Side-chain substitutions in a minibinder directed at a bacterial cupin domain

The target was a bacterial cupin type-2 domain-containing protein, with the sequence: MRIFTFMRPLYTYKSLAPEVKGRHMEALIVQLEVDPDKEISIHDGEEFIFVLDGIVALEIGDDKFELEPGDSVYYLSTTPHHIAAKKDKATILAVLYEG

The starting binder had 63 residues: EKEIIIKRIKNKRVLNRIRSKYRKIEKKVEENGKEPSEEAIKELADLAIKETAKNSKEKVIKK

Predicted starting complex, target first:
Amino acid sequence: MRIFTFMRPLYTYKSLAPEVKGRHMEALIVQLEVDPDKEISIHDGEEFIFVLDGIVALEIGDDKFELEPGDSVYYLSTTPHHIAAKKDKATILAVLYEG
Amino acid sequence: EKEIIIKRIKNKRVLNRIRSKYRKIEKKVEENGKEPSEEAIKELADLAIKETAKNSKEKVIKK
């Protein structure tokens, strides 16, 4: 998995959801691979995921999603979640909001 | 109650603009062997967030 990061600017959430304002965030370009071990993540904060390339398999709690380029999802990271490429590789833009 | 918000950009021209910006970043990384600039990633993120809010269909799943 390759991760590209940049400094976290102060960012308002009014373009995605009006209730989230003035949060520090981090944006990354992540190259995902298939993950047969399905390592589950849980952490504070919120995540915005935008699929740039490939097909993404995403699990949030009991919900399972298959996302294609142009799809995005926003969720609380405190819910158990897992993200991986469905086949071969996929690329996402991940925007992480501090909890 | 926890919300999961899923959106899809239906306008192919908008999607292609976002993906083209990403592919320029990818090409530079391949050419230089260096991580992309913070400004390039910020510009991509700003564009994707803005166009998603403006140009997508929403599906909300409440838990």
């Amino acid at each position: 998995m390759r991760i590209f990061t940049f400094m976290r600017p102060l960012y308002t959430y009014k373009s995605l959801a009006p209730e989230v304002k003035g949060r520090h965030m981090e944006a990354l370009i992540v190259q995902l691979e298939v993950d047969p071990d399905k390592e589950i993540s849980i952490h504070d904060g919120e995540e915005f995921i935008f699929v740039l390339d490939g097909i993404v398999a995403l699990e949030i709690g009991d919900d399972k999603f298959e996302l294609e380029p142009g799809d995005s999802v926003y969720y609380l990271s405190t819910t158990p979640h897992h993200i991986a490429a469905k086949k071969d590789k996929a690329t996402i833009l991940a925007v992480l909001y501090e909890g | 109650e926890k919300e999961i918000i899923i959106k899809r950009i239906k306008n192919k021209r908008v999607l292609n603009r976002i993906r083209s910006k990403y592919r320029k970043i990818e090409k530079k990384v391949e050419e230089n062997g260096k991580e992309p600039s913070e400004e390039a990633i910020k510009e991509l993120a700003d564009l994707a967030i803005k166009e998603t809010a403006k140009n997508s269909k929403e599906k909300v799943i409440k838990k």

The site lay mainly on the target's β-strands. The binder's first strand paired with target residues Gly70 to Tyr74, while its two helices covered a hydrophobic surface that included target Leu16, Ile29, Phe48, Phe50, Leu52 and Leu93. Target Asp53, Glu68 and Asp71 supplied acidic partners.

All structures and binding outcomes were predicted by modeling, and none was measured. Each design was compared with the parent sequence, the best obtained up to that point, and only improvements were carried forward. Substituted residues always belong to the binder.

1. Val29 to Glu in the first helix accompanied Ala48 to Met and Ala53 to Gly in the second. Ala48 had touched target Phe50, while the others made marginal contacts. The predicted effect on binding was strongly unfavorable. Met48 reached target Phe48, Phe50 and Leu93, and Glu29 paired with target Arg2, but binder Ala45 and Ile49 lost contacts. Methionine may have crowded the interface, and glycine may have weakened the helix.

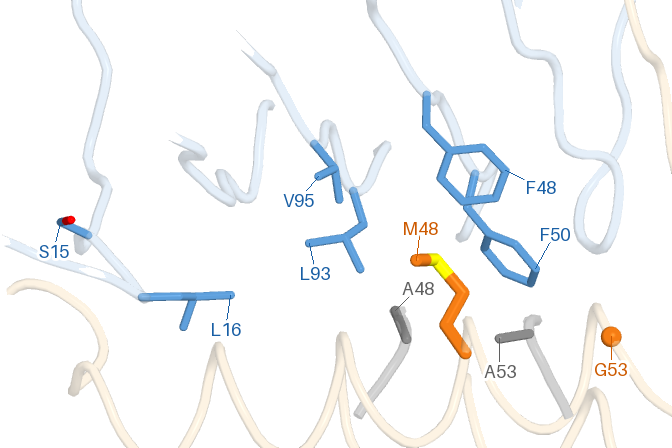
Ala48 to Met and Ala53 to Gly near target Leu16, Phe48, Phe50 and Leu93, with old side chains gray, new ones orange and target residues blue. Here and below, any dashes link polar atoms that lie close in one sampled model; the description keeps to bonds found in a majority of the models.

2. Lys2 to Arg, Ile5 to Val and Glu35 to Gly replaced residues touching target Leu76, Tyr74 and Phe4, respectively. The binder was predicted to attach about as firmly as before. Val5 retained both the backbone hydrogen bond and the packing with target Tyr74, as suits another β-branched strand residue. Arg2 hydrogen-bonded to target Thr79, and Gly35 made no lasting contact.

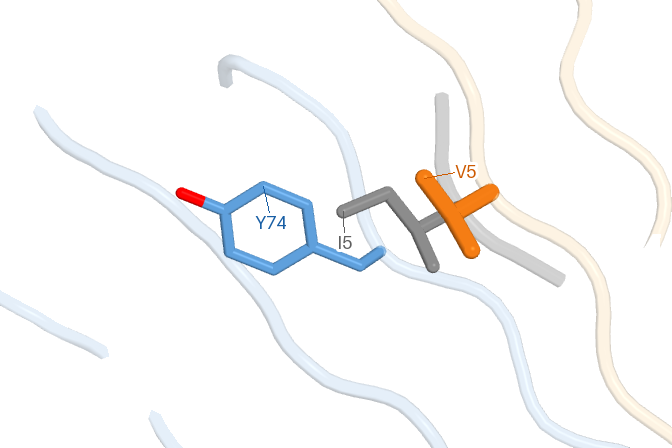
Ile5 to Val beside target Tyr74.

3. Ala45 to Gly, Ala48 to Asp and Ile49 to Glu altered the helical face lying against target Leu93, Phe50, Leu16 and Phe48. In silico, this looked like a severe downgrade. No reliable binding arrangement emerged, so new contacts could not be assigned. Burying two carboxylates against hydrophobic side chains would probably be costly.

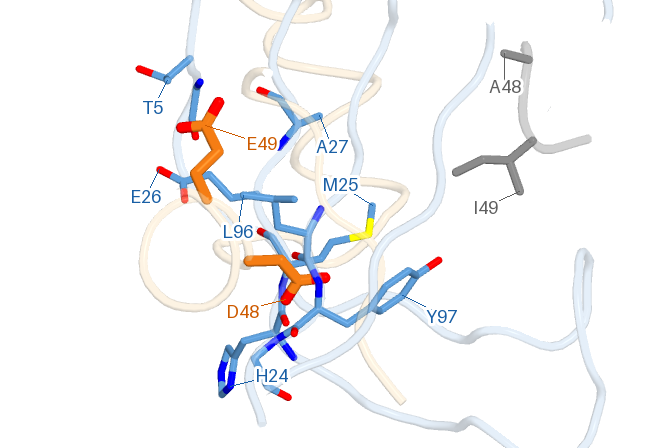
Ile49 to Glu and Ala48 to Asp, overlaid on the earlier pose, with target Phe6, Met25, Ala27 and Tyr97 drawn.

4. Lys7 to Gln, Ile25 to Leu and Glu38 to Arg were combined. Lys7 had formed a backbone hydrogen bond with target Ser72, and the others had touched target Ile29 and Met7. The computed effect was essentially neutral. Gln7 kept the bond, which needs no particular side chain. Leu25 only grazed target Ile29 and Arg38 had no steady partner, suggesting that the original contacts contributed little.

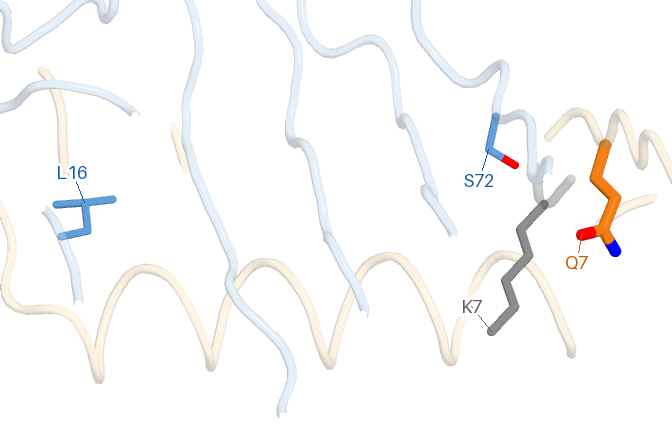
Lys7 to Gln near target Leu16 and Ser72.

5. Arg8 to Leu, Leu15 to Ile and Glu38 to Tyr came next. Arg8 had formed salt bridges with target Glu68 and Asp71, Leu15 had touched target Pro69 and Gly70, and Glu38 target Met7. Attachment was predicted to be much less firm. Both salt bridges disappeared, and Ile15 retained only target Gly70. These losses probably outweighed the packing of Tyr38 against target Met7 and Pro9.

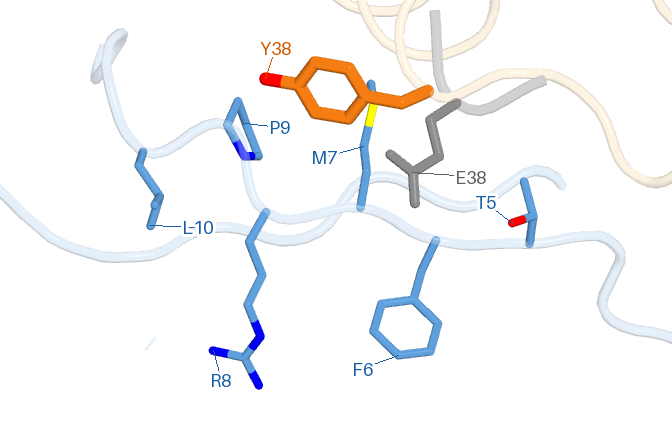
Glu38 to Tyr near target Met7 and Pro9.

6. Arg8 to Tyr, Glu38 to Asn and Ile41 to Glu again altered the partners of target Asp71, Glu68 and Met7, along with an isoleucine touching target Phe4, Phe6 and Ala27. The model indicated a large downgrade. Tyr8 touched target Asp71 without complementing its charge. Glu41 hydrogen-bonded to the backbone of target Ile29, but its charge probably suited those nonpolar surroundings poorly.

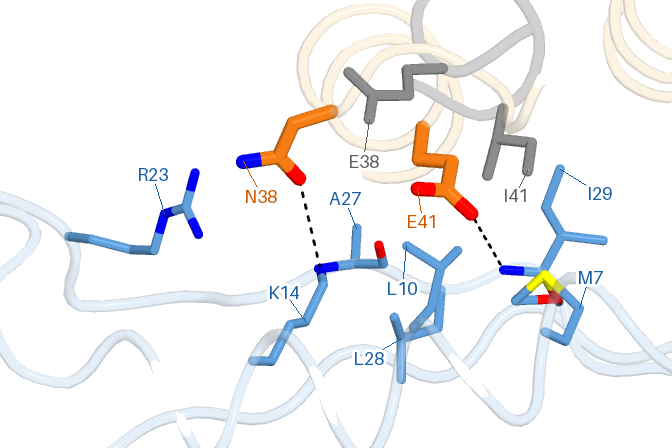
Ile41 to Glu and Glu38 to Asn near target Arg23, Ala27, Leu28 and Ile29.

7. Lys2 to Leu, Glu38 to Gln and Ala45 to Pro replaced residues contacting target Leu76, Met7 and Leu93. The prediction was strongly unfavorable. Leu2 kept its partner, Gln38 met target Glu19 and Pro45 added target Leu16, but the binder shifted and lost contacts elsewhere. Proline lacks a backbone hydrogen-bond donor and may have distorted the second helix.

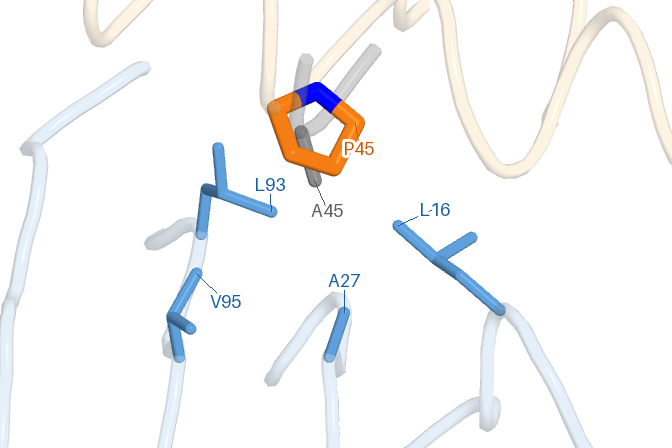
Ala45 to Pro near target Leu16 and Leu93.

8. Ile5 to Ala, Arg8 to Ser and Lys42 to Glu changed the partners of target Tyr74, the Glu68 and Asp71 pair, and Phe6. The binder was expected to attach less firmly. Ala5 preserved the backbone bond but lost its packing, Ser8 offered only a hydrogen bond to target Asp71, and Glu42 brushed target Tyr11. The shorter strand residues probably gave up useful contacts.

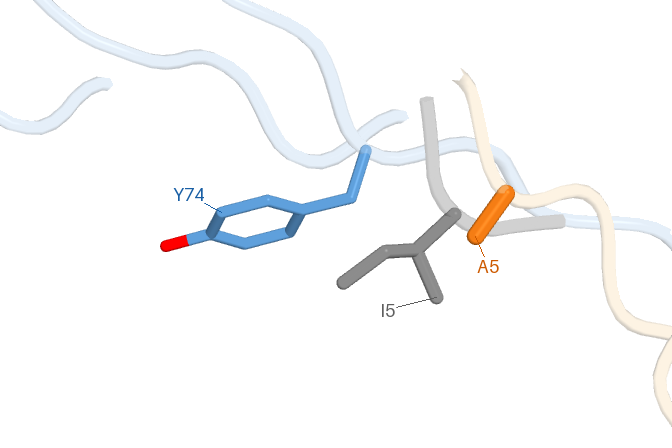
Ile5 to Ala beside target Tyr74.

9. Leu44 to Ile, Thr52 to Ile and Ala53 to Phe all lay in the second helix. Leu44 had touched target Ile29, Thr52 target Leu16 and Phe48, and Ala53 very little. Computationally, this was a downgrade. Ile52 and Phe53 both contacted target Phe48, but Ile44 and binder Ile25 loosened from target Ile29. Added bulk at one end of the helix may have compromised packing elsewhere.

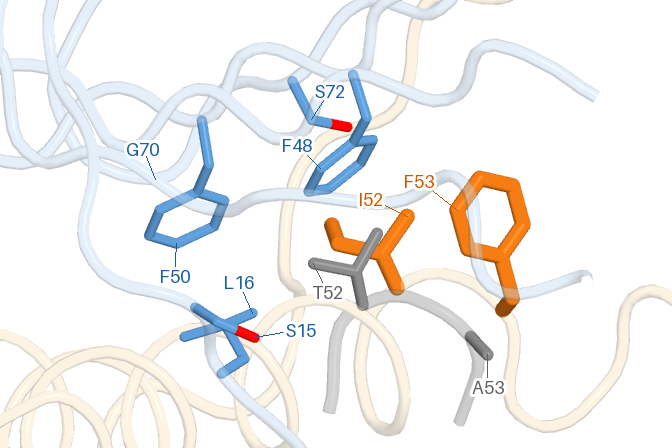
Thr52 to Ile and Ala53 to Phe near target Leu16, Phe48, Phe50 and Ser72.

10. Ile6 to Val, Lys7 to Trp and Tyr22 to Trp were introduced together. Ile6 had touched target Phe65 and Val73, Lys7 the backbone of target Ser72, and Tyr22 target Ile29, Leu52 and Thr91. The predicted effect was favorable, and this design became the parent sequence. Trp7 kept the backbone bond while contacting target Leu16, Phe48, Ser72, Val73 and Tyr74. Trp22 added target Asp53, and Val6 retained target Phe65. The broad indole rings plausibly buried more hydrophobic surface, offsetting the lost salt bridge between binder Arg8 and target Glu68.

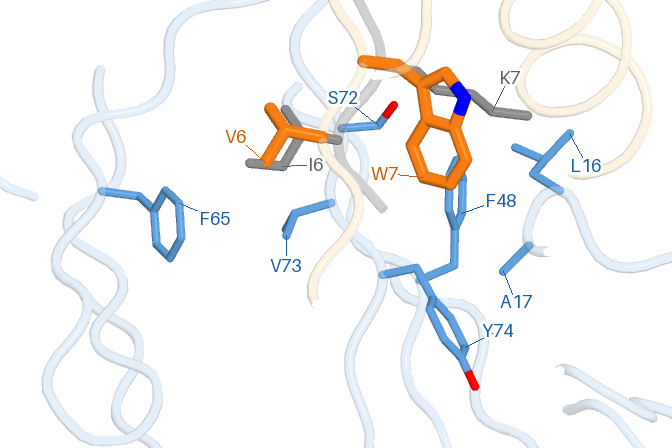
Lys7 to Trp and Ile6 to Val near target Leu16, Phe48, Phe65 and Tyr74.

11. Lys24 to Arg, Glu38 to Arg and Ile41 to Val followed. In the new parent, Lys24 had no steady partner, Glu38 touched target Pro9, and Ile41 target Phe6 and Ala27. Firmer attachment was predicted, and these substitutions were carried forward. Val41 settled against target Ala27, Leu28 and Ile29, while neither arginine made lasting contact. The smaller side chain may have fitted the strand better, although its contribution was not isolated.

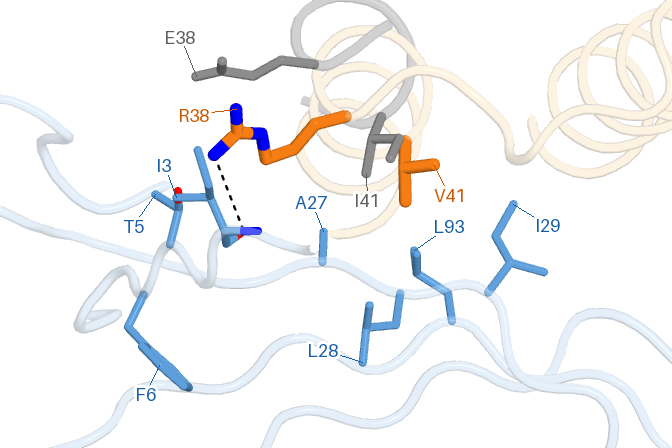
Ile41 to Val and Glu38 to Arg near target Phe6, Ala27, Leu28 and Ile29.

12. Glu1 to Val, Arg19 to Asn and Glu26 to Ser replaced two residues with little or no contact and an arginine bonded to target Asp53 and the backbone of target Leu52. The model showed a downgrade. Asn19 made neither bond, the binder moved, and its Leu15 lost contact with the target. The long, charged arginine had probably helped position the first helix.

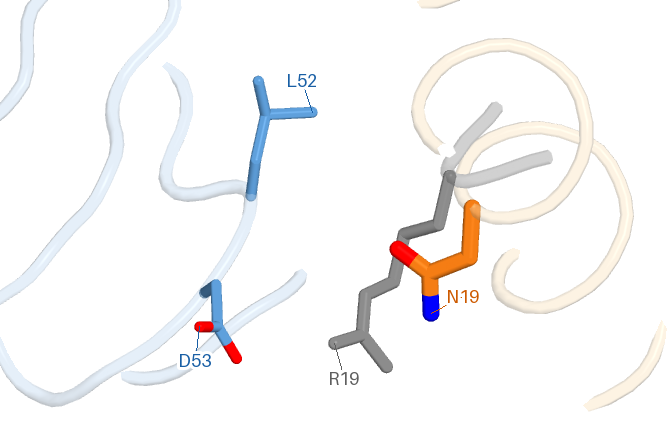
Arg19 to Asn near target Leu52 and Asp53.

13. Asp46 to Leu, Ala48 to Ile and Glu58 to Leu were evaluated, of which only Ala48 had a steady partner, target Phe50. The computed effect was unfavorable. Ile48 also reached target Phe48 and Leu93, but the pose changed and binder Leu44 and Ile49 lost those same partners. As with methionine, a larger residue here seemed to displace its neighbors.

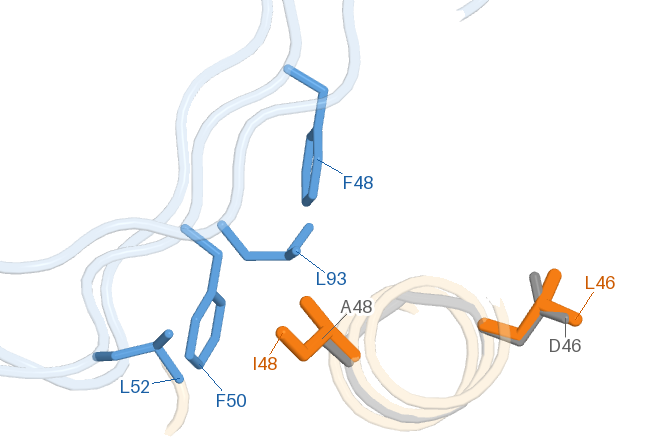
Ala48 to Ile and Asp46 to Leu near target Phe48, Phe50 and Leu93, with the old binder overlaid on the new pose.

14. Ile25 to Val and Lys42 to Leu, at residues touching target Ile29 and Met25, accompanied Lys63 to Gly at the free terminus. Predicted attachment was about equally firm. The binder shifted, Val25 drew back from target Ile29, Leu42 met target Ala27, and binder Arg38 paired with target Glu26. Small gains and losses may have canceled.

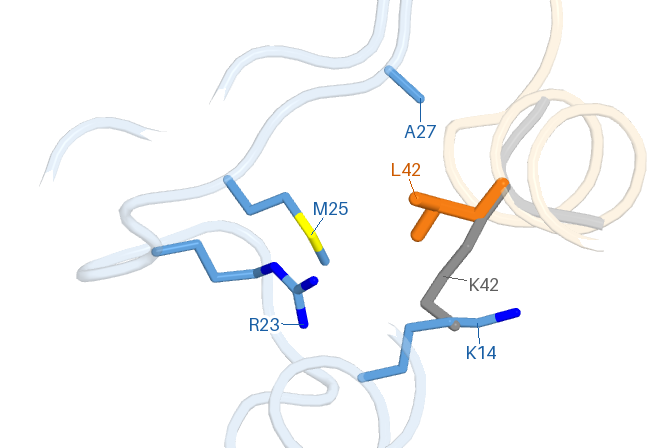
Lys42 to Leu near target Met25 and Ala27, with the old binder overlaid on the new pose.

15. Arg19 to Met, Trp22 to Ile and Val41 to Ser changed residues that together covered target Ala27 to Ile29, Leu52, Asp53 and Thr91. In silico, the downgrade was large. Met19 and Ile22 retained only target Leu52, Ser41 made glancing contacts, and the pose moved. Losing a salt bridge and hydrophobic packing together probably loosened both helices.

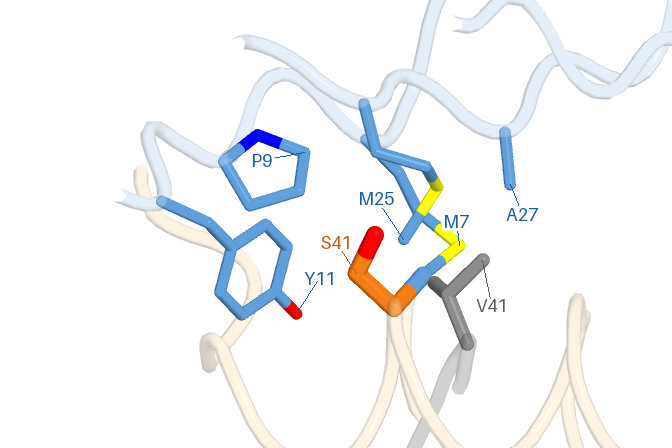
Val41 to Ser near target Met7, Met25 and Ala27, with the old binder overlaid on the new pose.

16. Trp7 to Arg, Trp22 to Tyr and Arg38 to Glu replaced the tryptophans lying against target Phe48 and Leu52, plus an unpartnered arginine. The prediction was unfavorable. Arg7 kept only the backbone bond to target Ser72, whereas Tyr22 retained most contacts and Glu38 made none. This pattern suggested that position 7 accounted for much of the loss.

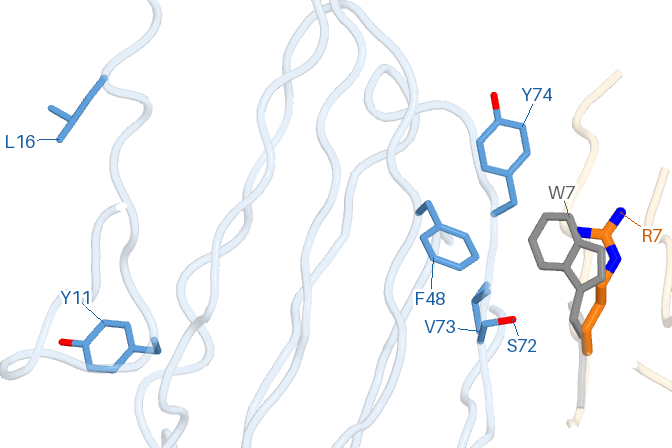
Trp7 to Arg near target Leu16, Phe48, Ser72 and Tyr74.

17. Trp7 to Gln and Thr52 to Asn, both at residues touching target Leu16, accompanied Lys62 to Asn, which had no steady partner. Much weaker attachment was predicted. Gln7 held only its backbone bond, while Asn52 touched target Phe48 and hydrogen-bonded to target Ser72. Two polar amides were probably poor cover for this hydrophobic patch.

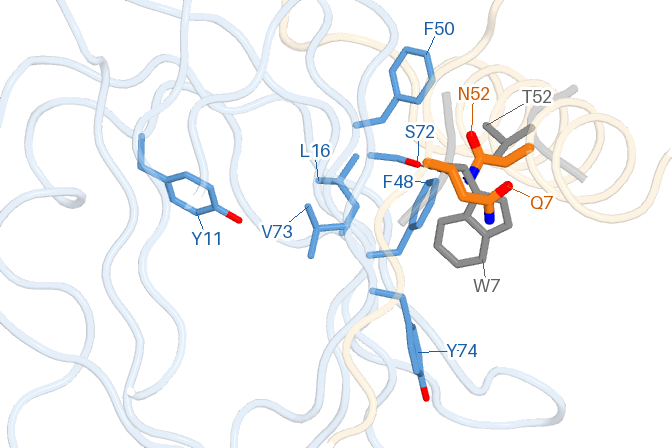
Trp7 to Gln and Thr52 to Asn near target Leu16, Phe48 and Ser72.

18. Ile4 to Arg, Leu15 to Gln and Glu58 to Ser were combined. Ile4 had touched target Ile60, Asp63 and Phe65, Leu15 target Phe50, Pro69 and Gly70, and Glu58 nothing steadily. The model indicated a severe downgrade. Arg4 merely grazed target Tyr74 and Gln15 retained only target Gly70, so the likely cause was the loss of two hydrophobic anchors.

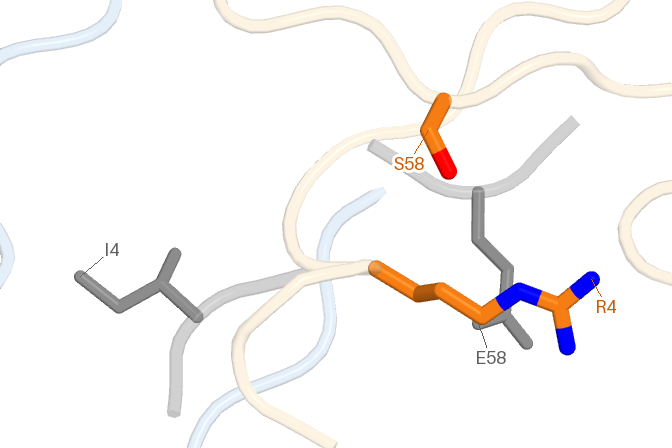
Ile4 to Arg and Glu58 to Ser, with the old binder overlaid on the new pose and no target residue close enough to draw.

Design 11 was the best overall, with a confidently modeled interface and better predicted binding than the starting binder. It carried Ile6 to Val, Lys7 to Trp, Tyr22 to Trp, Lys24 to Arg, Glu38 to Arg and Ile41 to Val, giving the sequence: EKEIIVWRIKNKRVLNRIRSKWRRIEKKVEENGKEPSREAVKELADLAIKETAKNSKEKVIKK

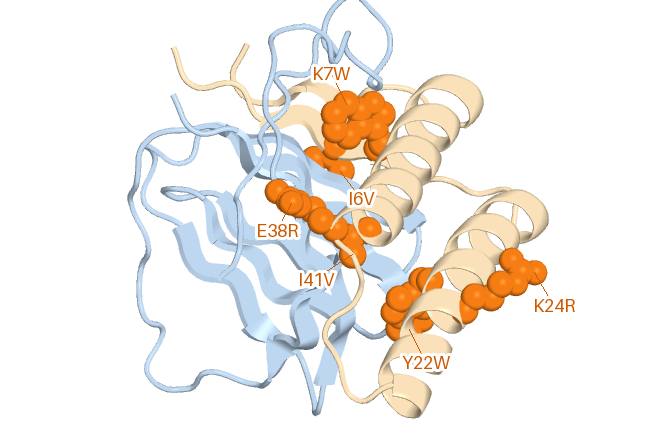
The final complex, with the target pale blue, the binder pale orange and side chains differing from the start shown as orange spheres.

Because substitutions were made in groups, preferences at single positions remained inferences. The predictions favored a binder strand paired with target Gly70 to Tyr74, carrying Ile4 against target Phe65, a β-branched residue at position 5, and Trp7 over target Leu16, Phe48 and Tyr74. They favored arginines at binder positions 8 and 19, opposite target Asp71 and Asp53. In the helices, they favored Leu15 near target Phe50, a large aromatic residue at position 22 between target Ile29 and Leu52, and a compact hydrophobic residue at position 41. The second helix fared best with Ala45 and Ala48 close against target Leu93 and Phe50, alongside Leu44, Ile49 and Thr52. The changes to avoid, according to the predictions, were charged or polar replacements for hydrophobic anchors, glycine or proline within that helix, and added bulk at position 48.